A phenylalanine on a loop, flanked by arginine and aspartate, marks this site on a bacterial phosphoesterase. The binder is an antibody Fv, numbered sequentially along each chain; residues labelled VH or VL are the antibody's, and all others the target's. Every structure and outcome here is a computed prediction, untested by experiment.

Target: MSDASLVIGLISDTHGQVRADVHRALGGVAFILHAGDVCGDEVLMELDLIAPTIAVRGNCDDPDHPRLVRAIERVERGVRIHVSHGHELGVPTVDRLLAAYDADVIVYGHTHRPLFARAGARLVVNPGAAGPRRFDIVPSVARLTIGAGGAVDVELVELSA

Starting design: VH: QVQLVQSGSELKKPGASVKVSCKASEYLLKNSFINWVKQAPGQGFEWMGWILTLTGSTTYAQGFTGRFVFSLDTSVSTAYLQISSLKAEDTATYYCANTDGKGFEYWGQGTTVTVSS VL: DVVMTQTPPSLPVNPGEPASISCRSSQSLLDYDGDTYLHWYLQKPGQSPQLLIYKASNRASGVPDRFSGSGSGTDFTLKISWVEAEDVGVYFCSQSLEIPATFGGGTKLEIK

Co-folded model of the target and the binder:
């Protein structure tokens, strides 16, 4: 037990690639939550070298993959965290995500767009896409920090090359 | 209402500088890319690069990495293109345009920069 | 850079008749997400461009249903089922899969 903050790595839409810079960007996190479109076992194995990794299924993932779940529901220091890919909502807007899921922090992917939106005490997070570089995609991950009193902060970390 | 409103056209001497503004609705500045696109007289379009409104991160196309600077002032919902050491070949209409995965969805009205001795 | 080749460069059309514009890319525009990042724009005389079709076949908001896009991979077509006077201008295809974004050379549509 410690007054130190809990730091959770958030990553999404790797599409079969783990950029070398992910090791720096998610260094020191307690565990990693992957918001789907993993697209290969080698991604999970690489992320496990950084920290224990839990992943949801995205639209490009094998629906029967034994390590991928439909959604993650966790409580960390009293903070309720939901993770799903978002494709299950069609177009995952902030309003649709807040309506669909009853959590303090809602993490999603699918759009490849980083997004941090606060609605009162609730936070909606897309860490962006961490996979191959494309036009109007800046590869990124996020670091979610939960303080001892349950205060929630999030930081986008852009990935180089 | 989504709008990108650019500053007025400019006549400049070679060697001068110009700063083109692009005022965006607050919605666009929260979560989009503001792109700059050059259209020389009688020519097609050339993508110059972007600025990500969430972080201020920039990407420049090759050929636009030197004299061209993108910046953002979120307090007035405005993106900027600054061109220094103006040359005759910089004569063009410059557009700002947003992208968020659907190509260039909204365009400013364009700012014509004319560089003439 | 992805080269975008448009044909024809000029397209005179009688009012009420169909029009078809071709765009070819130097590489596939299909991404791993299953979407094709090919878009069509119209620049009417004296105006900035407007988005007509995004991701090969989706009409942008407010675009009449007489405009349609088709194609996949490297070959794409914009069709106008019947041309109206307001359709005059220069049509451009573009890709937004790779950096830099690139545009076709344009097709000037004119009323005969």
């Amino acid at each position: 037990m410690s007054d130190a903050s809990l730091v959770i790595g958030l990553i999404s839409d790797t599409h079969g690639q783990v950029r070398a810079d992910v090791h720096r960007a998610l260094g020191g996190v307690a565990f990693i939550l992957h918001a789907g479109d993993v697209c290969g076992d080698e991604v999970l194995m690489e992320l496990d070298l950084i920290a224990p990794t839990i992943a949801v299924r995205g639209n490009c993932d094998d629906p029967d993959h034994p390590r991928l779940v439909r959604a993650i529901e966790r409580v960390e220091r009293g903070v309720r965290i939901h993770v799903s890919h978002g494709h299950e909502l069609g177009v995952p807007t902030v309003d649709r995500l807040l309506a669909a899921y009853d959590a303090d922090v809602i993490v999603y992917g699918h759009t490849h767009r980083p997004l941090f939106a606060r609605a009162g005490a609730r936070l909606v997070v897309n860490p962006g896409a961490a996979g191959p570089r494309r036009f109007d995609i800046v590869p990124s991950v996020a670091r979610l920090t939960i303080g001892a009193g349950g205060a929630v902060d999030v930081e986008l970390v852009e990935l180089s090359a | 209402q989504v709008q990108l409103v650019q500053s007025g056209s400019e006549l400049k001497k070679p060697g001068a500088s110009v700063k083109v503004s692009c005022k965006a609705s607050e919605y666009l500045l929260k979560n989009s890319f503001i792109n700059w696109v050059k259209q020389a007289p009688g020519q097609g379009f050339e993508w110059m690069g972007w600025i990500l409104t969430l972080t201020g991160s920039t990407t420049y196309a090759q050929g636009f990495t030197g004299r061209f600077v993108f910046s953002l002032d979120t307090s007035v919902s405005t993106a900027y293109l600054q061109i220094s050491s103006l040359k005759a070949e910089d004569t063009a209409t410059y557009y700002c345009a947003n992208t968020d995965g659907k190509g260039f969805e909204y365009w400013g009205q364009g700012t014509t920069v004319t560089v003439s001795s | 850079d992805v080269v975008m080749t448009q044909t024809p460069p000029s397209l005179p059309v009688n009012p009420g008749e169909p029009a078809s514009i071709s765009c070819r890319s130097s590489q596939s525009l299909l991404d791993y997400d299953g979407d094709t990042y090919l878009h069509w724009y119209l620049q009417k005389p004296g105006q900035s461009p407007q988005l007509l079709i995004y991701k090969a076949s989706n009409r942008a908001s407010g675009v009449p249903d007489r405009f349609s896009g088709s194609g996949s991979g490297t070959d794409f077509t914009l069709k106008i089922s019947w041309v109206e006077a307001e359709d005059v201008g220069v049509y451009f295809c573009s890709q937004s899969l790779e950096i830099p974004a690139t545009f076709g050379g344009g097709t000037k549509l004119e009323i005969k």

## Variant 1: VL I99M

VL Ile99 rests against Arg133 and Phe135, so what does the flexible methionine of I99M do there? The modelled interaction is about unchanged, and the starting design remains the current lead. Methionine keeps Phe135 but loses Arg133, suggesting that the aromatic contact matters more.

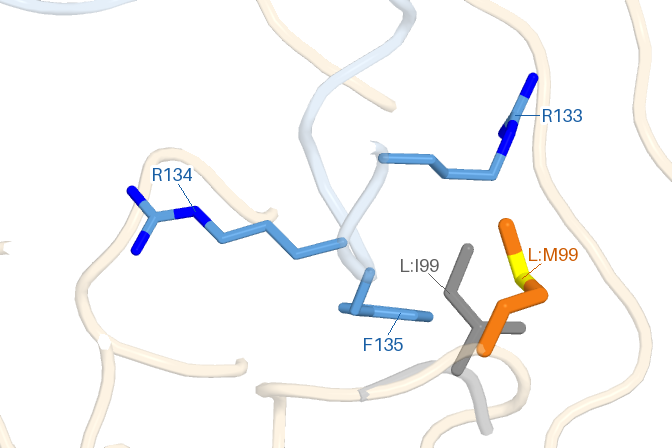
VL I99M beside Arg133, Arg134 and Phe135, with the old side chain gray, the new one orange and target residues blue. Throughout, dashed lines are the polar contacts of just the one model drawn; only those that persist from model to model count as bonds in the text.

## Variant 2: VH F33Y

What happens when F33Y adds a hydroxyl to VH Phe33, which packs against Arg113, Asp136, Ile137 and Val138? The modelled interaction gets weaker. No reliable binding arrangement emerges, perhaps because the hydroxyl lacks room or a partner.

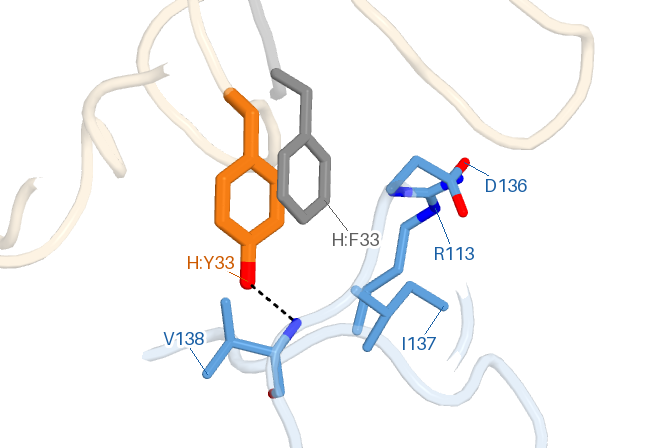
VH F33Y with Arg113, Asp136, Ile137 and Val138.

## Variant 3: VL Y32F

VL Tyr32 lies against His15, His112 and Pro132; what follows when Y32F removes its hydroxyl? The modelled interaction holds roughly level, and the substitution is not kept. Phenylalanine reaches the same residues, so the ring seems sufficient here.

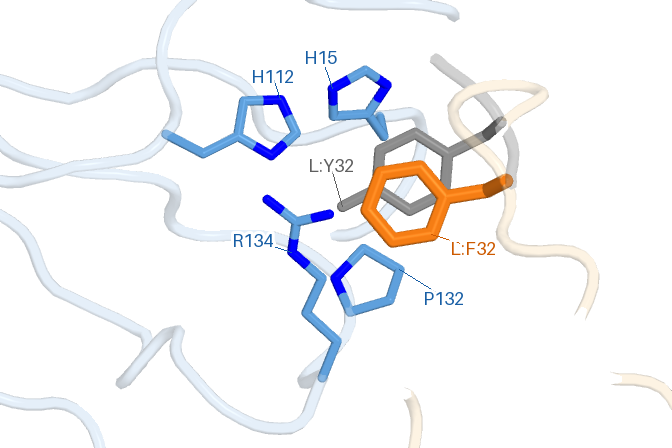
VL Y32F with His15, His112, Pro132 and Arg134.

## Variant 4: VH F33W

How does the larger ring of F33W fare where VH Phe33 meets Arg113 and Asp136 through Val138? It weakens the modelled interaction. The antibody's placement becomes uncertain, plausibly because the indole is too bulky.

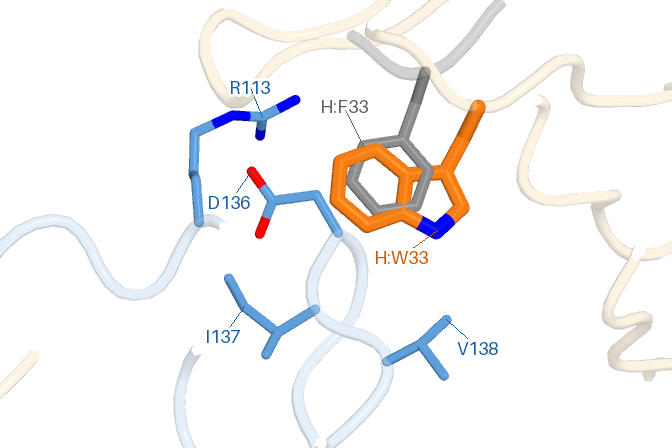
VH F33W with Arg113, Asp136, Ile137 and Val138.

## Variant 5: VH T59L and VL I99W

VH Thr59 hydrogen-bonds to Arg133, and VL Ile99 touches Arg133 and Phe135. What do T59L and I99W do together? The modelled interaction is weaker, with no dependable complex. Leucine cannot make that hydrogen bond and tryptophan may crowd the loop, but their effects cannot be separated.

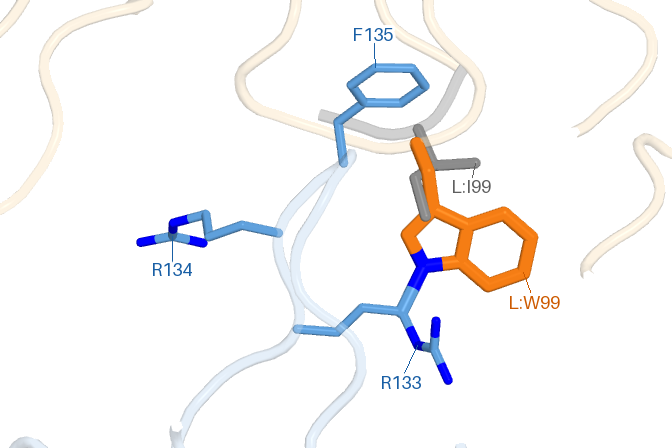
VL I99W with Arg133, Arg134 and Phe135.

## Variant 6: VH L52F

VH Leu52 touches only Val138, so what does L52F change? The modelled interaction gets stronger, and this variant becomes the current lead. Phenylalanine spans Pro114 and Val138, probably covering more nonpolar surface. The gain comes even though VL Tyr32 loses its packing on His15 and His112.

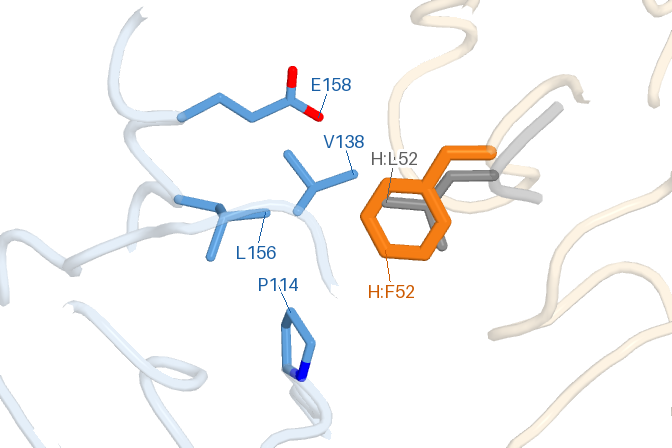
VH L52F with Pro114, Val138, Leu156 and Glu158.

## Variant 7: VH F33Y

With VH Phe52 in place, VH Phe33 contacts Asp136, Ile137 and Val138. How does F33Y fare in this setting? The modelled interaction gets much weaker. Again no convincing arrangement appears, suggesting that the hydroxyl suits neither background.

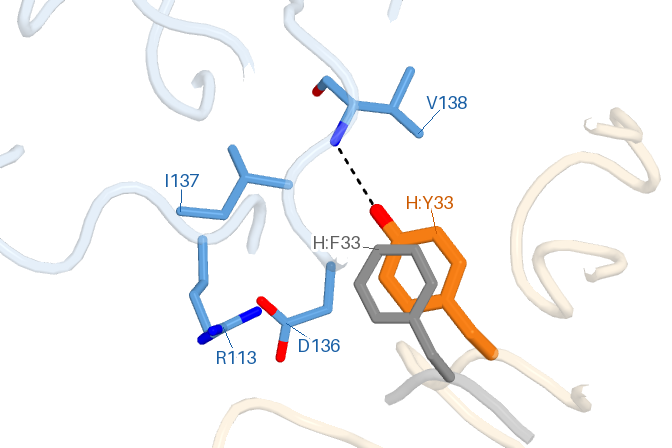
VH F33Y with Arg113, Asp136, Ile137 and Val138.

## Variant 8: VL I99A

What if I99A trims VL Ile99, the neighbour of Arg133 and Phe135, to a methyl group? A weaker modelled interaction results. Alanine only grazes Phe135, and VH Phe52 loses Val138, though VL Tyr32 regains His15. Since methionine was tolerated, the position probably needs enough nonpolar reach to cover Phe135.

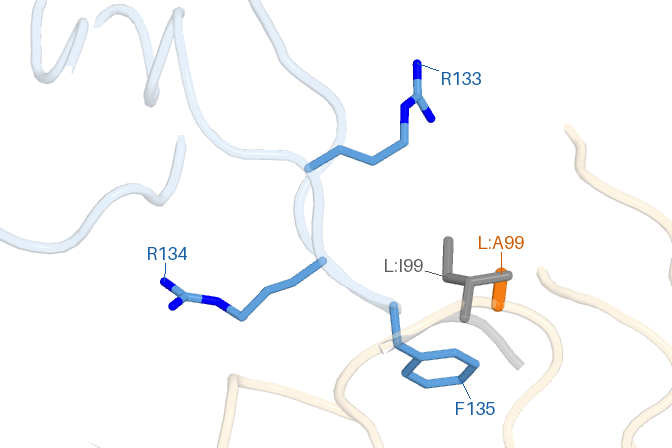
VL I99A with Arg133, Arg134 and Phe135.

## Variant 9: VH T99E

VH Thr99 packs against Phe135 and Asp136 and hydrogen-bonds to the latter. What is the effect of T99E? The modelled interaction weakens sharply, leaving no trustworthy pose. A longer, negative side chain would likely repel Asp136.

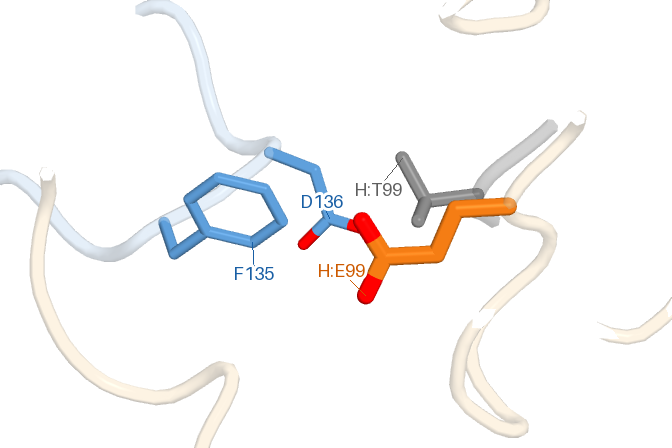
VH T99E, laid onto the earlier design's pose, with Phe135 and Asp136.

## Variant 10: VH S57R

VH Ser57 hydrogen-bonds to Glu158; what happens when S57R puts a positive charge there? The modelled interaction becomes far weaker. The complex is too uncertain to show a salt bridge, and arginine may simply be too long for a gap that serine bridges.

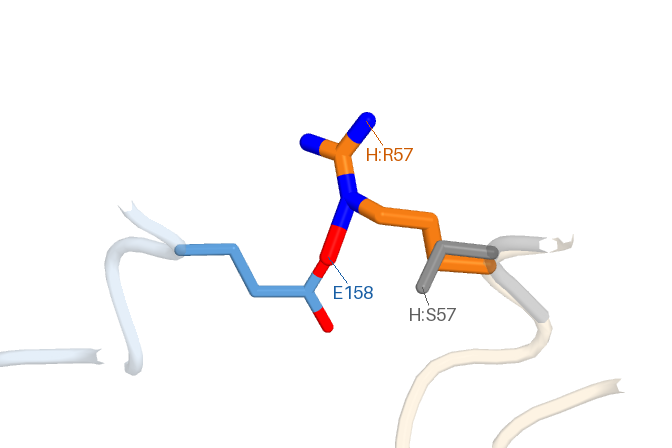
VH S57R with Glu158.

## Variant 11: VH G101N

VH Gly101 hydrogen-bonds to Asp136 through its backbone, so what comes of adding a side chain with G101N? The modelled interaction loses strength. Asparagine merely brushes Arg113, and the backbone bond disappears. VH Asn31 and VH Phe33 pick up Arg113, and VH Trp50 trades Val138 for Asp136. Glycine may permit a loop shape that asparagine disturbs.

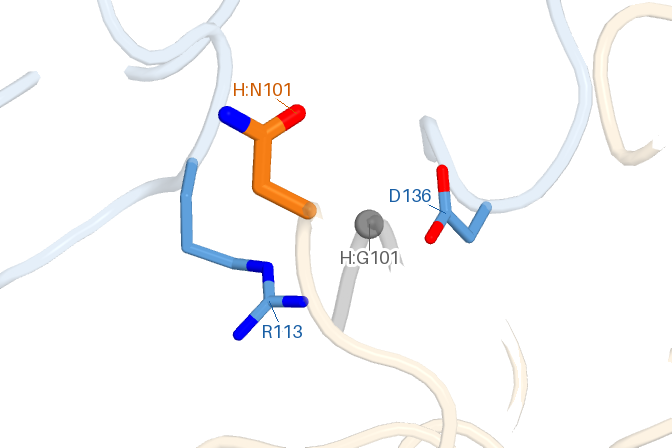
VH G101N with Arg113 and Asp136.

## Variant 12: VH L54S

How does L54S, a swap to a small polar residue, affect VH Leu54's seat on Pro114? The modelled interaction is much weaker. No settled pose remains, which suggests that nonpolar cover over the proline helps anchor the antibody.

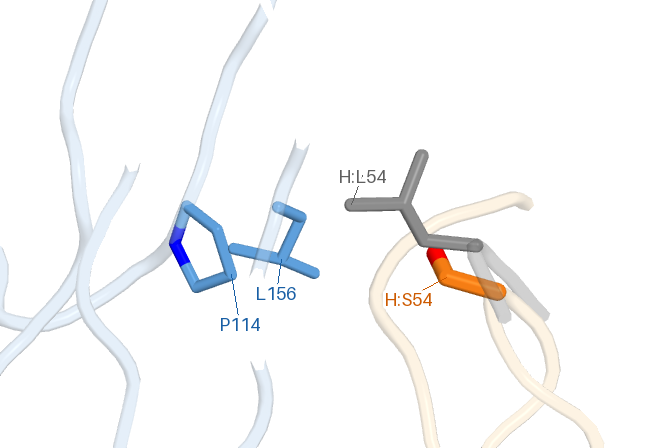
VH L54S with Pro114 and Leu156.

## Variant 13: VH F33H

What does the smaller, polar ring of F33H do where VH Phe33 meets Asp136, Ile137 and Val138? It makes the modelled interaction far weaker, without a reliable pose. Taken with tyrosine and tryptophan, histidine points to a need for a nonpolar ring of phenylalanine's size.

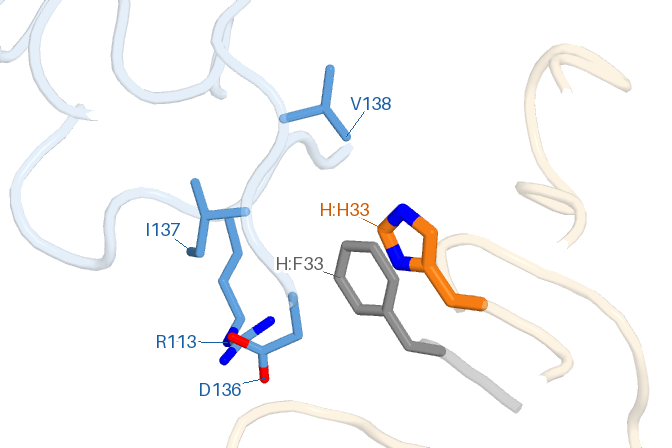
VH F33H with Arg113, Asp136, Ile137 and Val138.

## Variant 14: VH T55I

VH Thr55 both touches and hydrogen-bonds to Glu158, so how does T55I fare without the hydroxyl? The modelled interaction grows stronger, and the substitution joins VH L52F in the current lead. Isoleucine packs against Leu156 as well as Glu158, and this nonpolar contact probably outweighs the lost bond. Elsewhere, VL Tyr32 gains packing and a hydrogen bond with His112, VH Trp50 gains Asp136, and VH Phe52 loses Val138.

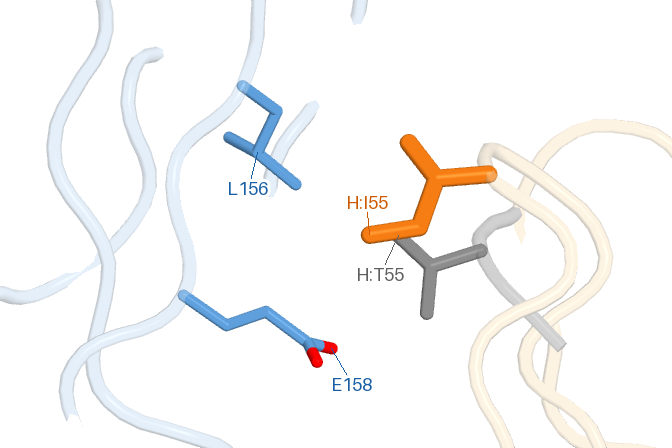
VH T55I with Leu156 and Glu158.

## Variant 15: VL D31N and Y32A

VL Asp31 forms a salt bridge with Arg134, while VL Tyr32 packs against His15, His112 and Pro132 and hydrogen-bonds to His112. What do D31N and Y32A do together? They greatly weaken the modelled interaction, and no credible pose survives. Losing the charge, the ring or both could be responsible.

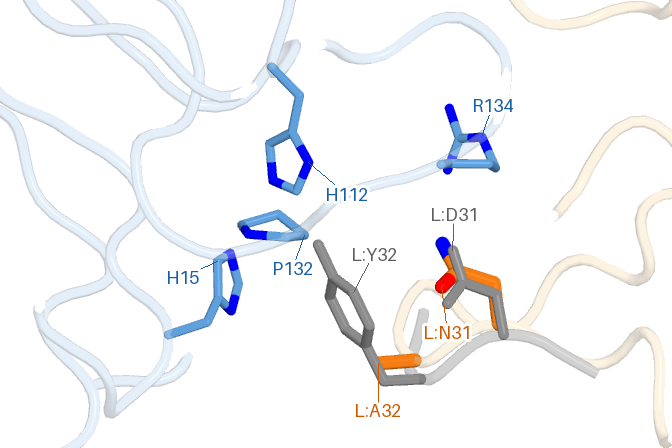
VL D31N and Y32A, laid onto the earlier design's pose, with His15, His112, Pro132 and Arg134.

## Variant 16: VH W50R

VH Trp50 lies across Phe135, Asp136 and Val138; what happens with W50R? The modelled interaction gets far weaker. Arginine makes only a hydrogen bond to the Phe135 backbone, apparently a poor exchange for the indole's broad packing.

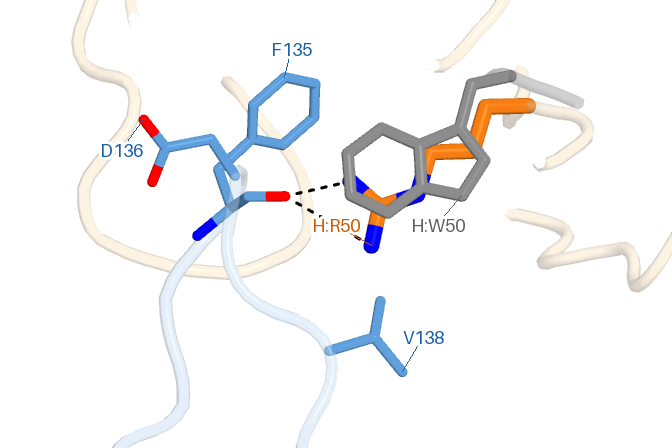
VH W50R with Phe135, Asp136 and Val138.

## Variant 17: VL Y37E and A56V

VL Tyr37 packs against and hydrogen-bonds to Arg134, whereas VL Ala56 makes no lasting target contact. What follows from pairing Y37E with A56V? The modelled interaction strengthens, making this the current lead. Neither new residue steadily touches the target. VH Asn31 and VH Phe33 gain contact with Arg113, while the backbone bonds from VH Asp100 to Arg113 and VH Gly101 to Asp136 vanish, as does VL Asp31's salt bridge with Arg134. These shifts do not clearly explain the gain, and neither substitution can be credited alone.

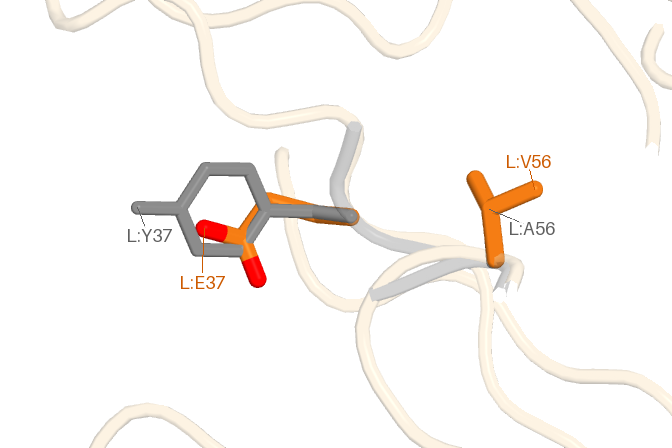
VL Y37E and A56V, with the old binder laid onto the new pose and no target residue close enough to draw.

## What this target wants

The best design carries VH L52F and T55I with VL Y37E and A56V. Its modelled interaction is far stronger than the starting design's, and its predicted interface is moderately confident.

Final design: VH: QVQLVQSGSELKKPGASVKVSCKASEYLLKNSFINWVKQAPGQGFEWMGWIFTLIGSTTYAQGFTGRFVFSLDTSVSTAYLQISSLKAEDTATYYCANTDGKGFEYWGQGTTVTVSS VL: DVVMTQTPPSLPVNPGEPASISCRSSQSLLDYDGDTELHWYLQKPGQSPQLLIYKVSNRASGVPDRFSGSGSGTDFTLKISWVEAEDVGVYFCSQSLEIPATFGGGTKLEIK

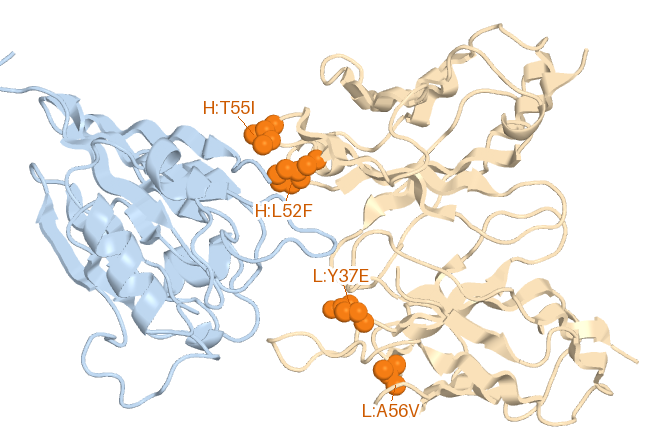
The final complex, with the target pale blue, the binder pale orange and side chains that differ from the start as orange spheres.

The predictions favor enclosing Phe135 in largely nonpolar side chains: VH Trp47, Trp50 and Phe104, with isoleucine or methionine at VL 99. They favor phenylalanine at VH 33 against Asp136 through Val138, VH Phe52 and Leu54 over Pro114, and VH Ile55 beside Leu156. Tyrosine or phenylalanine suits VL 32, near His15.

Small residues appear best where the chains meet closely: VH Thr99 and Gly101 near Asp136, and VH Ser57 at Glu158. In the final model, VH Asp100 pairs with Arg113 and VL Glu98 with Arg134, though no variant tests either position.

The predictions argue against polar or larger rings at VH 33, shrinking VH Leu54 or VL Ile99, glutamate at VH 99, and arginine at VH 50 or 57, even with an acidic target residue nearby.